Biochemist: The target is Lsr2, an actinomycete protein, and the design is an 83-residue minibinder. How does it sit?

Target: MTSTFHNEIKLGEVNYRLSATTDSDESMVLDLLGSLDSGEVVADGRLRLPVEGGTTIGKLLARVLGAHTRLRSRASRHANANQPWTESLDTELRTTWLTPTDAPSPTLIRSLADDMQRSPTAIRARLARVGCDPDVPGRELSATAAVLLGGKSGATQGKT

Starting design: SFISFLSKQEQKMHKLLERMMKLRIVKQREKMEAEGSGGEEDYEEMIRKVKEQYEKMFKQEMKEEFGFDIDEDEEVDFDFDLN

Co-folded model of the target and the binder:
Amino acid sequence: MTSTFHNEIKLGEVNYRLSATTDSDESMVLDLLGSLDSGEVVADGRLRLPVEGGTTIGKLLARVLGAHTRLRSRASRHANANQPWTESLDTELRTTWLTPTDAPSPTLIRSLADDMQRSPTAIRARLARVGCDPDVPGRELSATAAVLLGGKSGATQGKT
Amino acid sequence: SFISFLSKQEQKMHKLLERMMKLRIVKQREKMEAEGSGGEEDYEEMIRKVKEQYEKMFKQEMKEEFGFDIDEDEEVDFDFDLN
């Protein structure tokens, strides 16, 4: 059986046309054309795929193209993202977390991330490393929780 | 896999957040056992909810930190096995 699906979009100056033709029960052909209003072709390609797994292949293509686009991305937006943690920073982090507050965990973590110029995930991970429960401000991480994770990764008492 | 398309810094964030997810699951399991609840279906539901929350956090932080948009329906390969 032969069937064809197509879609056209304009992105910036480029008019894109993508068509997918199933030329047998086992395969399909994708044809891509991108052209400027002048008629100049700036994108073209033909791809033959099995008909099964099309969704998975689509995700793969998006990931590859996204990775290529990220070649323009550089360092983290936080100034200290690659800097080592120090004993004084660890003490400051722990003291702040264990000081009573009404702020919910996500709010306090974002404030710490901005103050220390680290990502929120880096703050959560370091909180655990210094013995704090990153989900509950003011609470120490239970010894049982730390032991259960430490036995599998070698991370105990906040090593992440 | 999804992981193979991430930069080194992105993979580090994925690994750290996965560790935090696993920690959250362990803490919740302990709480459920202490309260006398914790049938297998309750544990599976809790794990699913925590995983969903951490996948959302990862996608948001990828966008904010690195400018990488991940579709809401895309799986990000978090492992919830506590071996």

Structural biologist: The structures and outcomes here are computed, so they are plausible but unmeasured. The binder's first helix lays L16, M20, L23 and V26 along a largely nonpolar target surface that includes A125, P134 and L148. Its second helix offers E61 to target R124 and E65 to target S76 and H78, while its loops reach target R63 and R70.

Biochemist: The first round swaps L to S at position 16 and E to W at 75. Do they gain affinity?

Structural biologist: No, predicted affinity falls sharply. L16 rests on target T121 and A125, and E75 grazes target R63. The variant has no reliable pose, so neither swap can be singled out. We keep the starting design.

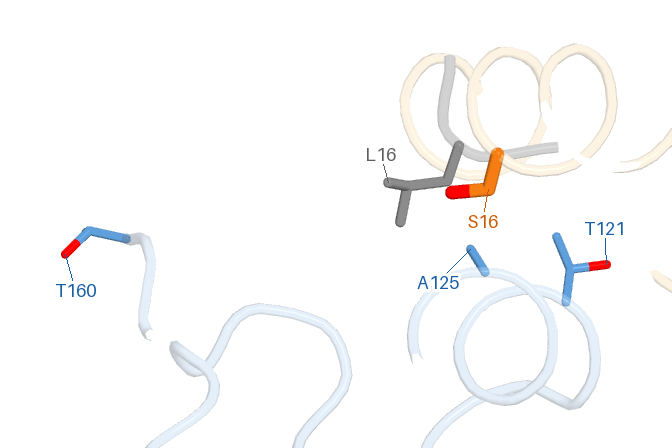
L to S at position 16, near target T121 and A125, with the old side chain gray, the new orange and target residues blue. Each close-up shows one of several predicted models, with close polar atoms joined by dashes; a bond that most other predictions lack is treated as absent in the text.

Biochemist: Would L to D at position 16 be worth keeping?

Structural biologist: Yes, modelled binding improves, and this becomes the working design. D16 leaves target T121 but still touches A125, while binder Q9 and R19 gain contacts. An acid may suit this arginine-rich neighbourhood, though the contacts don't settle why.

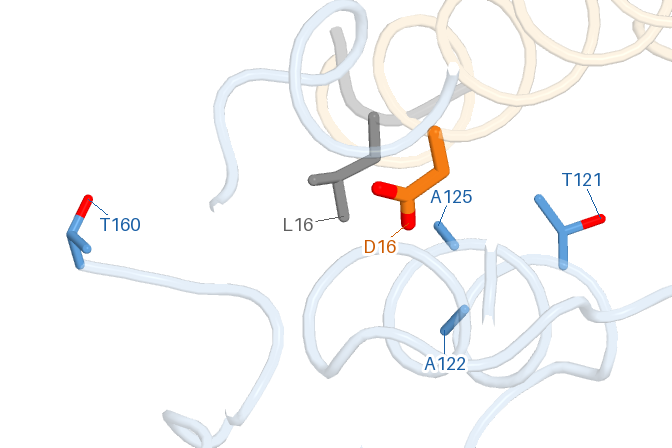
L to D at position 16, near target T121, A122 and A125.

Biochemist: True or false: E to K at position 74 weakens the binder.

Structural biologist: True, as predicted, so we drop it. E74 forms a salt bridge with target R63, whereas K74 finds no steady partner. The reversed charge probably costs that attraction.

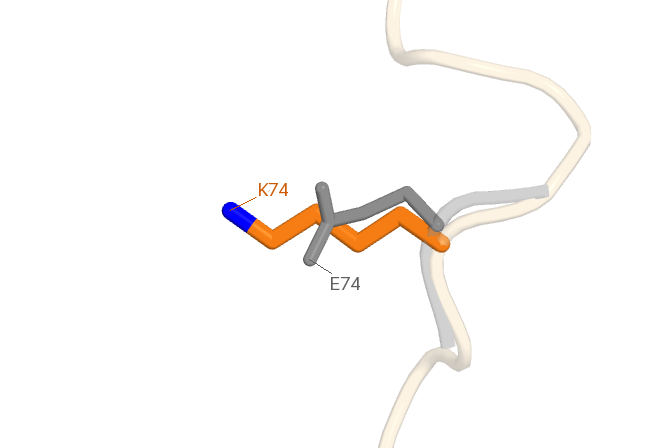
E to K at position 74, with the old binder laid onto the new pose and no target residue close enough to draw.

Biochemist: Do Q to E at position 9 and L to N at 23 push affinity up or down?

Structural biologist: Far down in the prediction, and both are discarded. Q9 touches target N82, and L23 nestles against target P134, L141 and L149. No dependable pose survives. A polar amide plausibly suits that greasy patch poorly, but E9 may contribute.

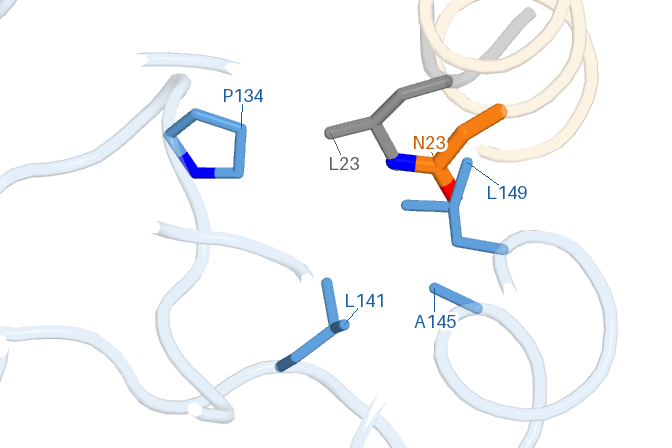
L to N at position 23, near target P134, L141, A145 and L149.

Biochemist: Evaluate E to S at position 10 with R to E at 19: better, worse or equivalent?

Structural biologist: Much worse, by prediction, so neither stays. Position 10 has no steady contact either way. E19 turns a like-charge encounter with target R129 into a salt bridge, but gives up R19's packing and backbone hydrogen bond at target L149, and the pose shifts. A new charge pair need not repay what is lost.

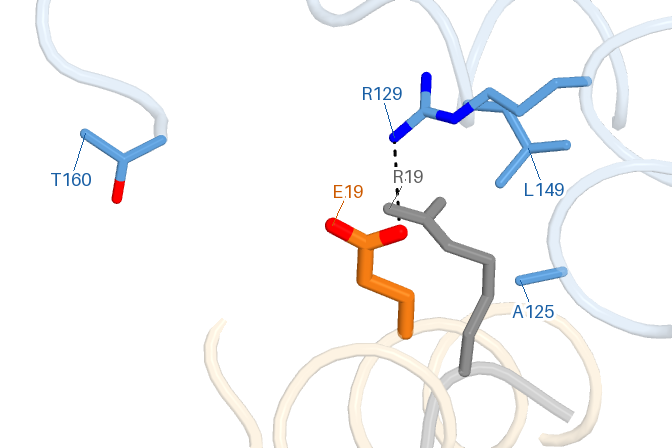
R to E at position 19, near target A125, R129 and L149.

Biochemist: Do M to L at position 20 and V to I at 26 gain affinity?

Structural biologist: Yes, computed affinity improves, and both enter the working design. L20 keeps methionine's contacts with target R124 and A125. V26 reaches only target L148, while the longer I26 adds A145 and L149. Fuller nonpolar packing may help, though the pair shares the credit.

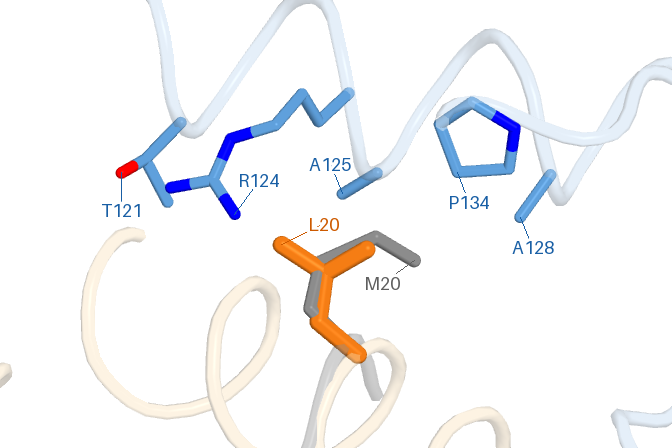
M to L at position 20, near target R124, A125 and P134.

Biochemist: Would F to Y at position 2 and Q to F at 9 be worth adopting?

Structural biologist: No, predicted binding declines. Y2 lies against target R63 as F2 does, and F9 adds target A75 to its N82 contact. Binder E65 loses a hydrogen bond to the backbone of target R77, but the cause of the decline is unclear.

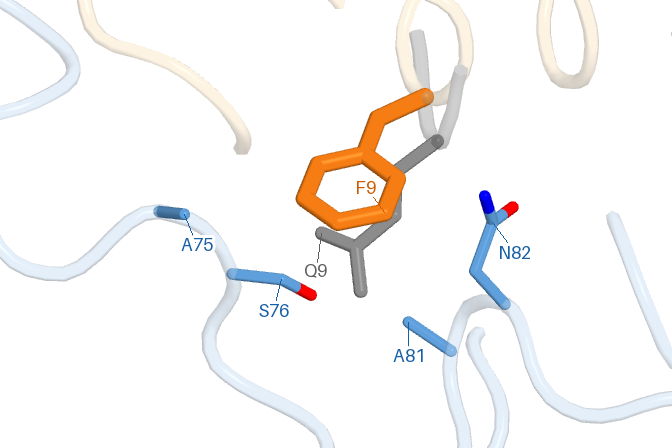
Q to F at position 9, near target A75 and N82.

Biochemist: True or false: E to R at position 30 with E to P at 65 weakens binding.

Structural biologist: True, expected binding is far weaker, and we reject them. E30 only brushes target S142, but E65 hydrogen-bonds to target S76, R77 and H78 and pairs with R77's charge. The variant has no trustworthy pose. Proline lacks both the carboxylate and the backbone NH, making it the likelier culprit.

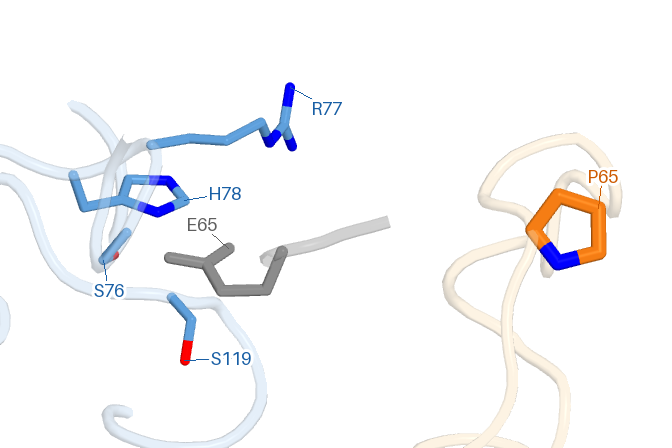
E to P at position 65, with the variant laid onto the earlier pose, near target S76, R77 and H78.

Biochemist: Which way do L to M at position 17 and F to H at 68 push affinity?

Structural biologist: Neither way, the prediction suggests, so the working design stands. M17 takes over leucine's contact with target T121. H68 loses the phenyl ring's packing on target R70, at little apparent cost in this pair.

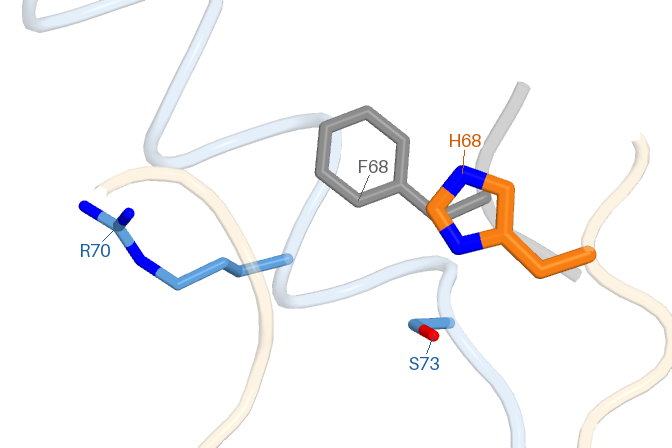
F to H at position 68, near target R70 and S73.

Biochemist: How do you rate Q to S at position 9 with F to H at 66?

Structural biologist: Worse in the model, so we pass. S9 trades packing on target N82 for a hydrogen bond, but H66 loses F66's seat on target A75 and S76. Binder E61 and E65 also lose polar contacts, so the phenyl ring may steady the second helix.

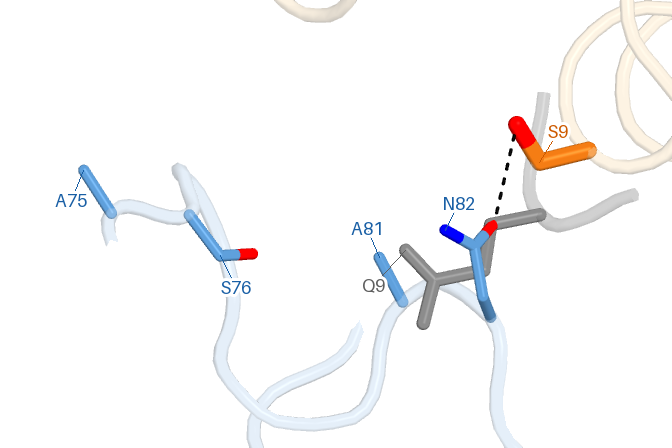
Q to S at position 9, near target S76 and N82.

Biochemist: Is K to E at position 12 a gain-of-affinity swap?

Structural biologist: No, predicted affinity is essentially unchanged, and K12 stays. It skims target A81, and E12 has no lasting contact, so charge seems to matter little here.

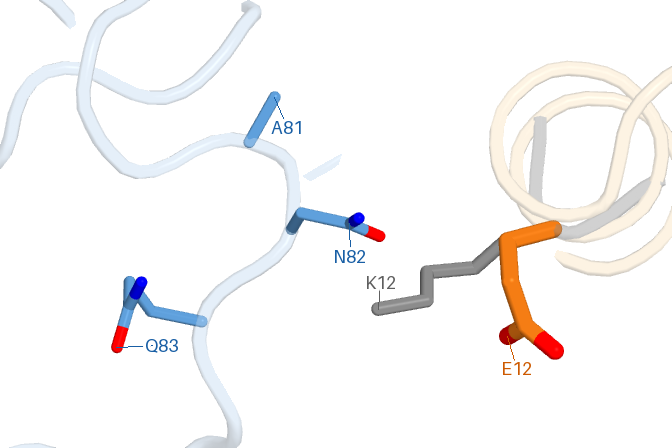
K to E at position 12, near target A81, N82 and Q83.

Biochemist: Would L to F at position 20 be worth keeping?

Structural biologist: No, computed binding declines steeply. F20 retains target R124 and A125 and adds P134 and L149, but binder L23 loses target P134 and L141. The larger ring seems to crowd its neighbour off that patch.

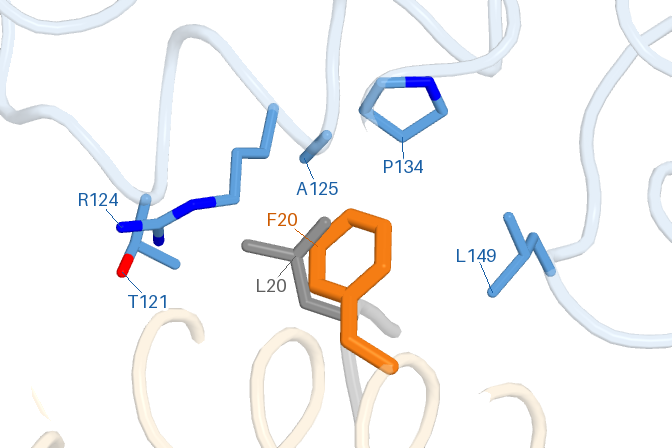
L to F at position 20, near target R124, A125, P134 and L149.

Biochemist: True or false: Q to K at position 9 with F to Q at 66 weakens binding.

Structural biologist: True, greatly so in the prediction, and both go. K9 adds a backbone hydrogen bond at target N82, while Q66 leaves target A75 and S76 for R70 and N82. The pose shifts, and E61 and E65 again lose polar contacts. That fits a steadying role for F66, though position 9 changes both times.

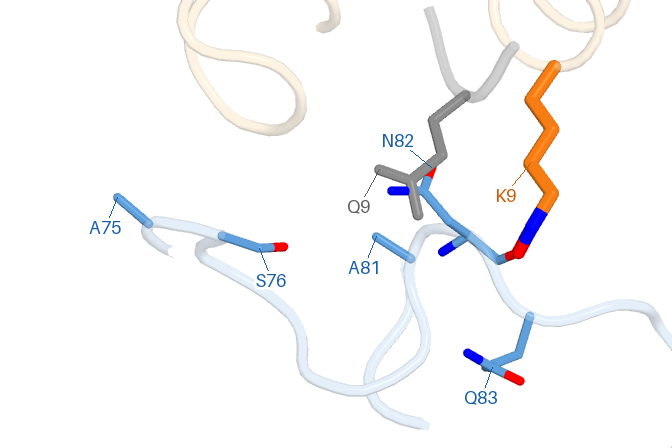
Q to K at position 9, near target A81, N82 and Q83.

Biochemist: Do L to M at position 20 and E to D at 74 move affinity up or down?

Structural biologist: Down, as modelled, so neither is carried forward. M20 still meets target R124 and A125, and the shorter D74 still pairs with target R63. Binder E61 loses its salt bridge to target R124, but the contacts don't say which swap is responsible.

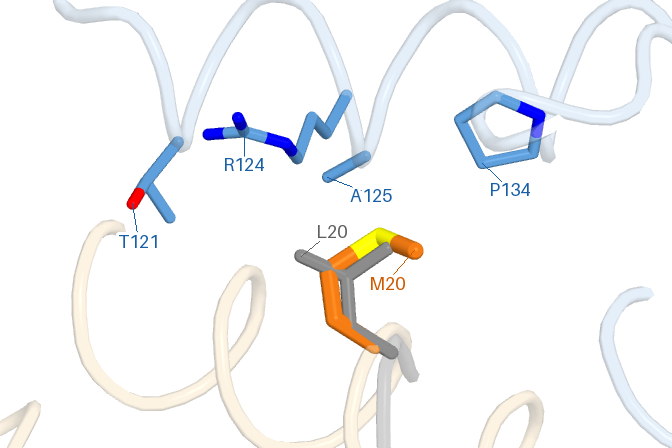
L to M at position 20, near target R124 and A125.

Biochemist: Evaluate L to N at position 20 with E to Y at 64.

Structural biologist: About equivalent in predicted binding, so the working design stays. N20, close to leucine in size, keeps its packing and adds hydrogen bonds to the backbone of target T121 and A125. Y64 keeps E64's backbone bond to target R77, packs against it and also bonds to target R74. These gains may offset E61's lost salt bridge.

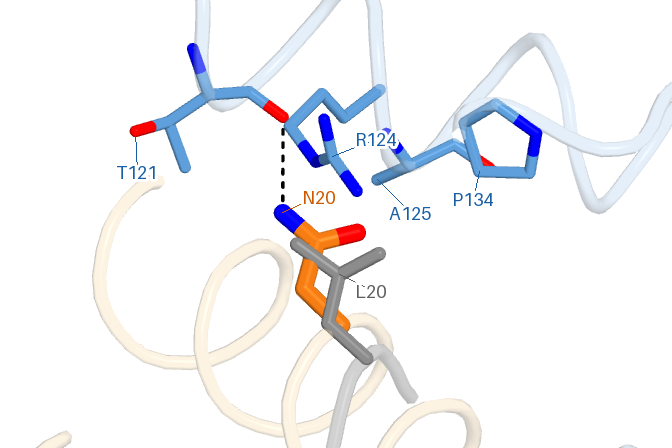
L to N at position 20, near target T121, R124 and A125.

Biochemist: Do K to P at position 8 and R to Y at 19 gain affinity?

Structural biologist: Yes, expected affinity improves, and both are kept. Position 8 has no steady contact before or after. R19 bonds to the backbone of target L149 but sits beside the like-charged R129, whereas Y19 packs on target A128, R129 and L149. Trading repulsion for packing probably helps, though P8 could contribute.

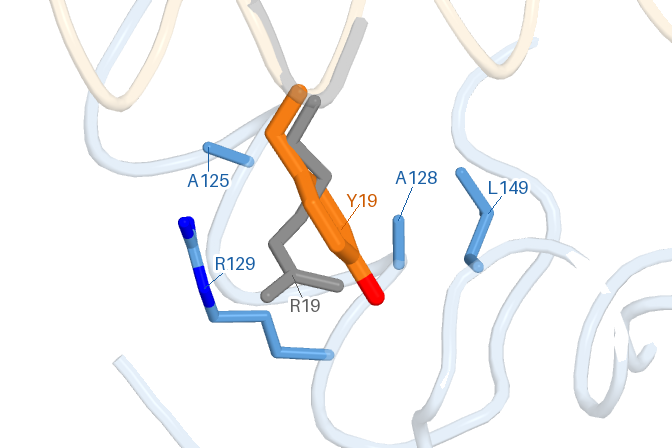
R to Y at position 19, near target A128, R129 and L149.

Biochemist: Which design is best overall?

Structural biologist: That last one, carrying P8, D16, Y19, L20 and I26. It has a confident pose and is predicted to bind far better than the start.

Final design: SFISFLSPQEQKMHKDLEYLMKLRIIKQREKMEAEGSGGEEDYEEMIRKVKEQYEKMFKQEMKEEFGFDIDEDEEVDFDFDLN

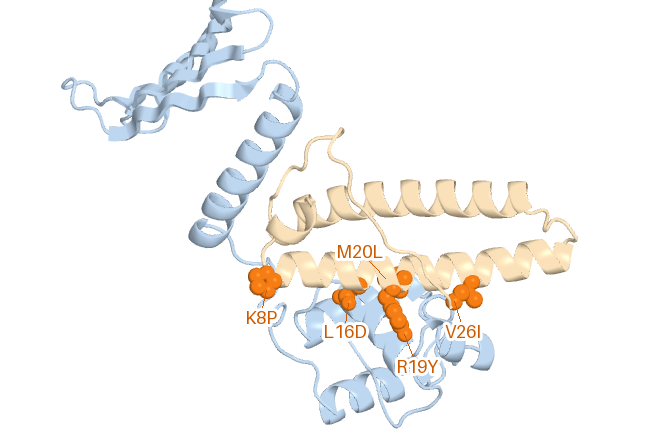
The final complex, with the target pale blue, the binder pale orange and side chains that differ from the start as orange spheres.

Biochemist: So what does this target want from a binder?

Structural biologist: The predictions favor nonpolar side chains at binder positions 23 and 26, against the target patch of P134, L141, L148 and L149, with an aromatic at 19 and a leucine-sized residue at 20. Around that core, they favor acids facing target arginines: D16 with R129, E61 with R124 and E74 with R63. Binder K27 pairs with target D133 and D135, while E65 and F66 hold the target loop around S76.

They argue against a bulky ring at 20 and a positive charge at 74. More tentatively, since these swaps come in pairs, they disfavor a polar residue at 23 or 66 and proline at 65.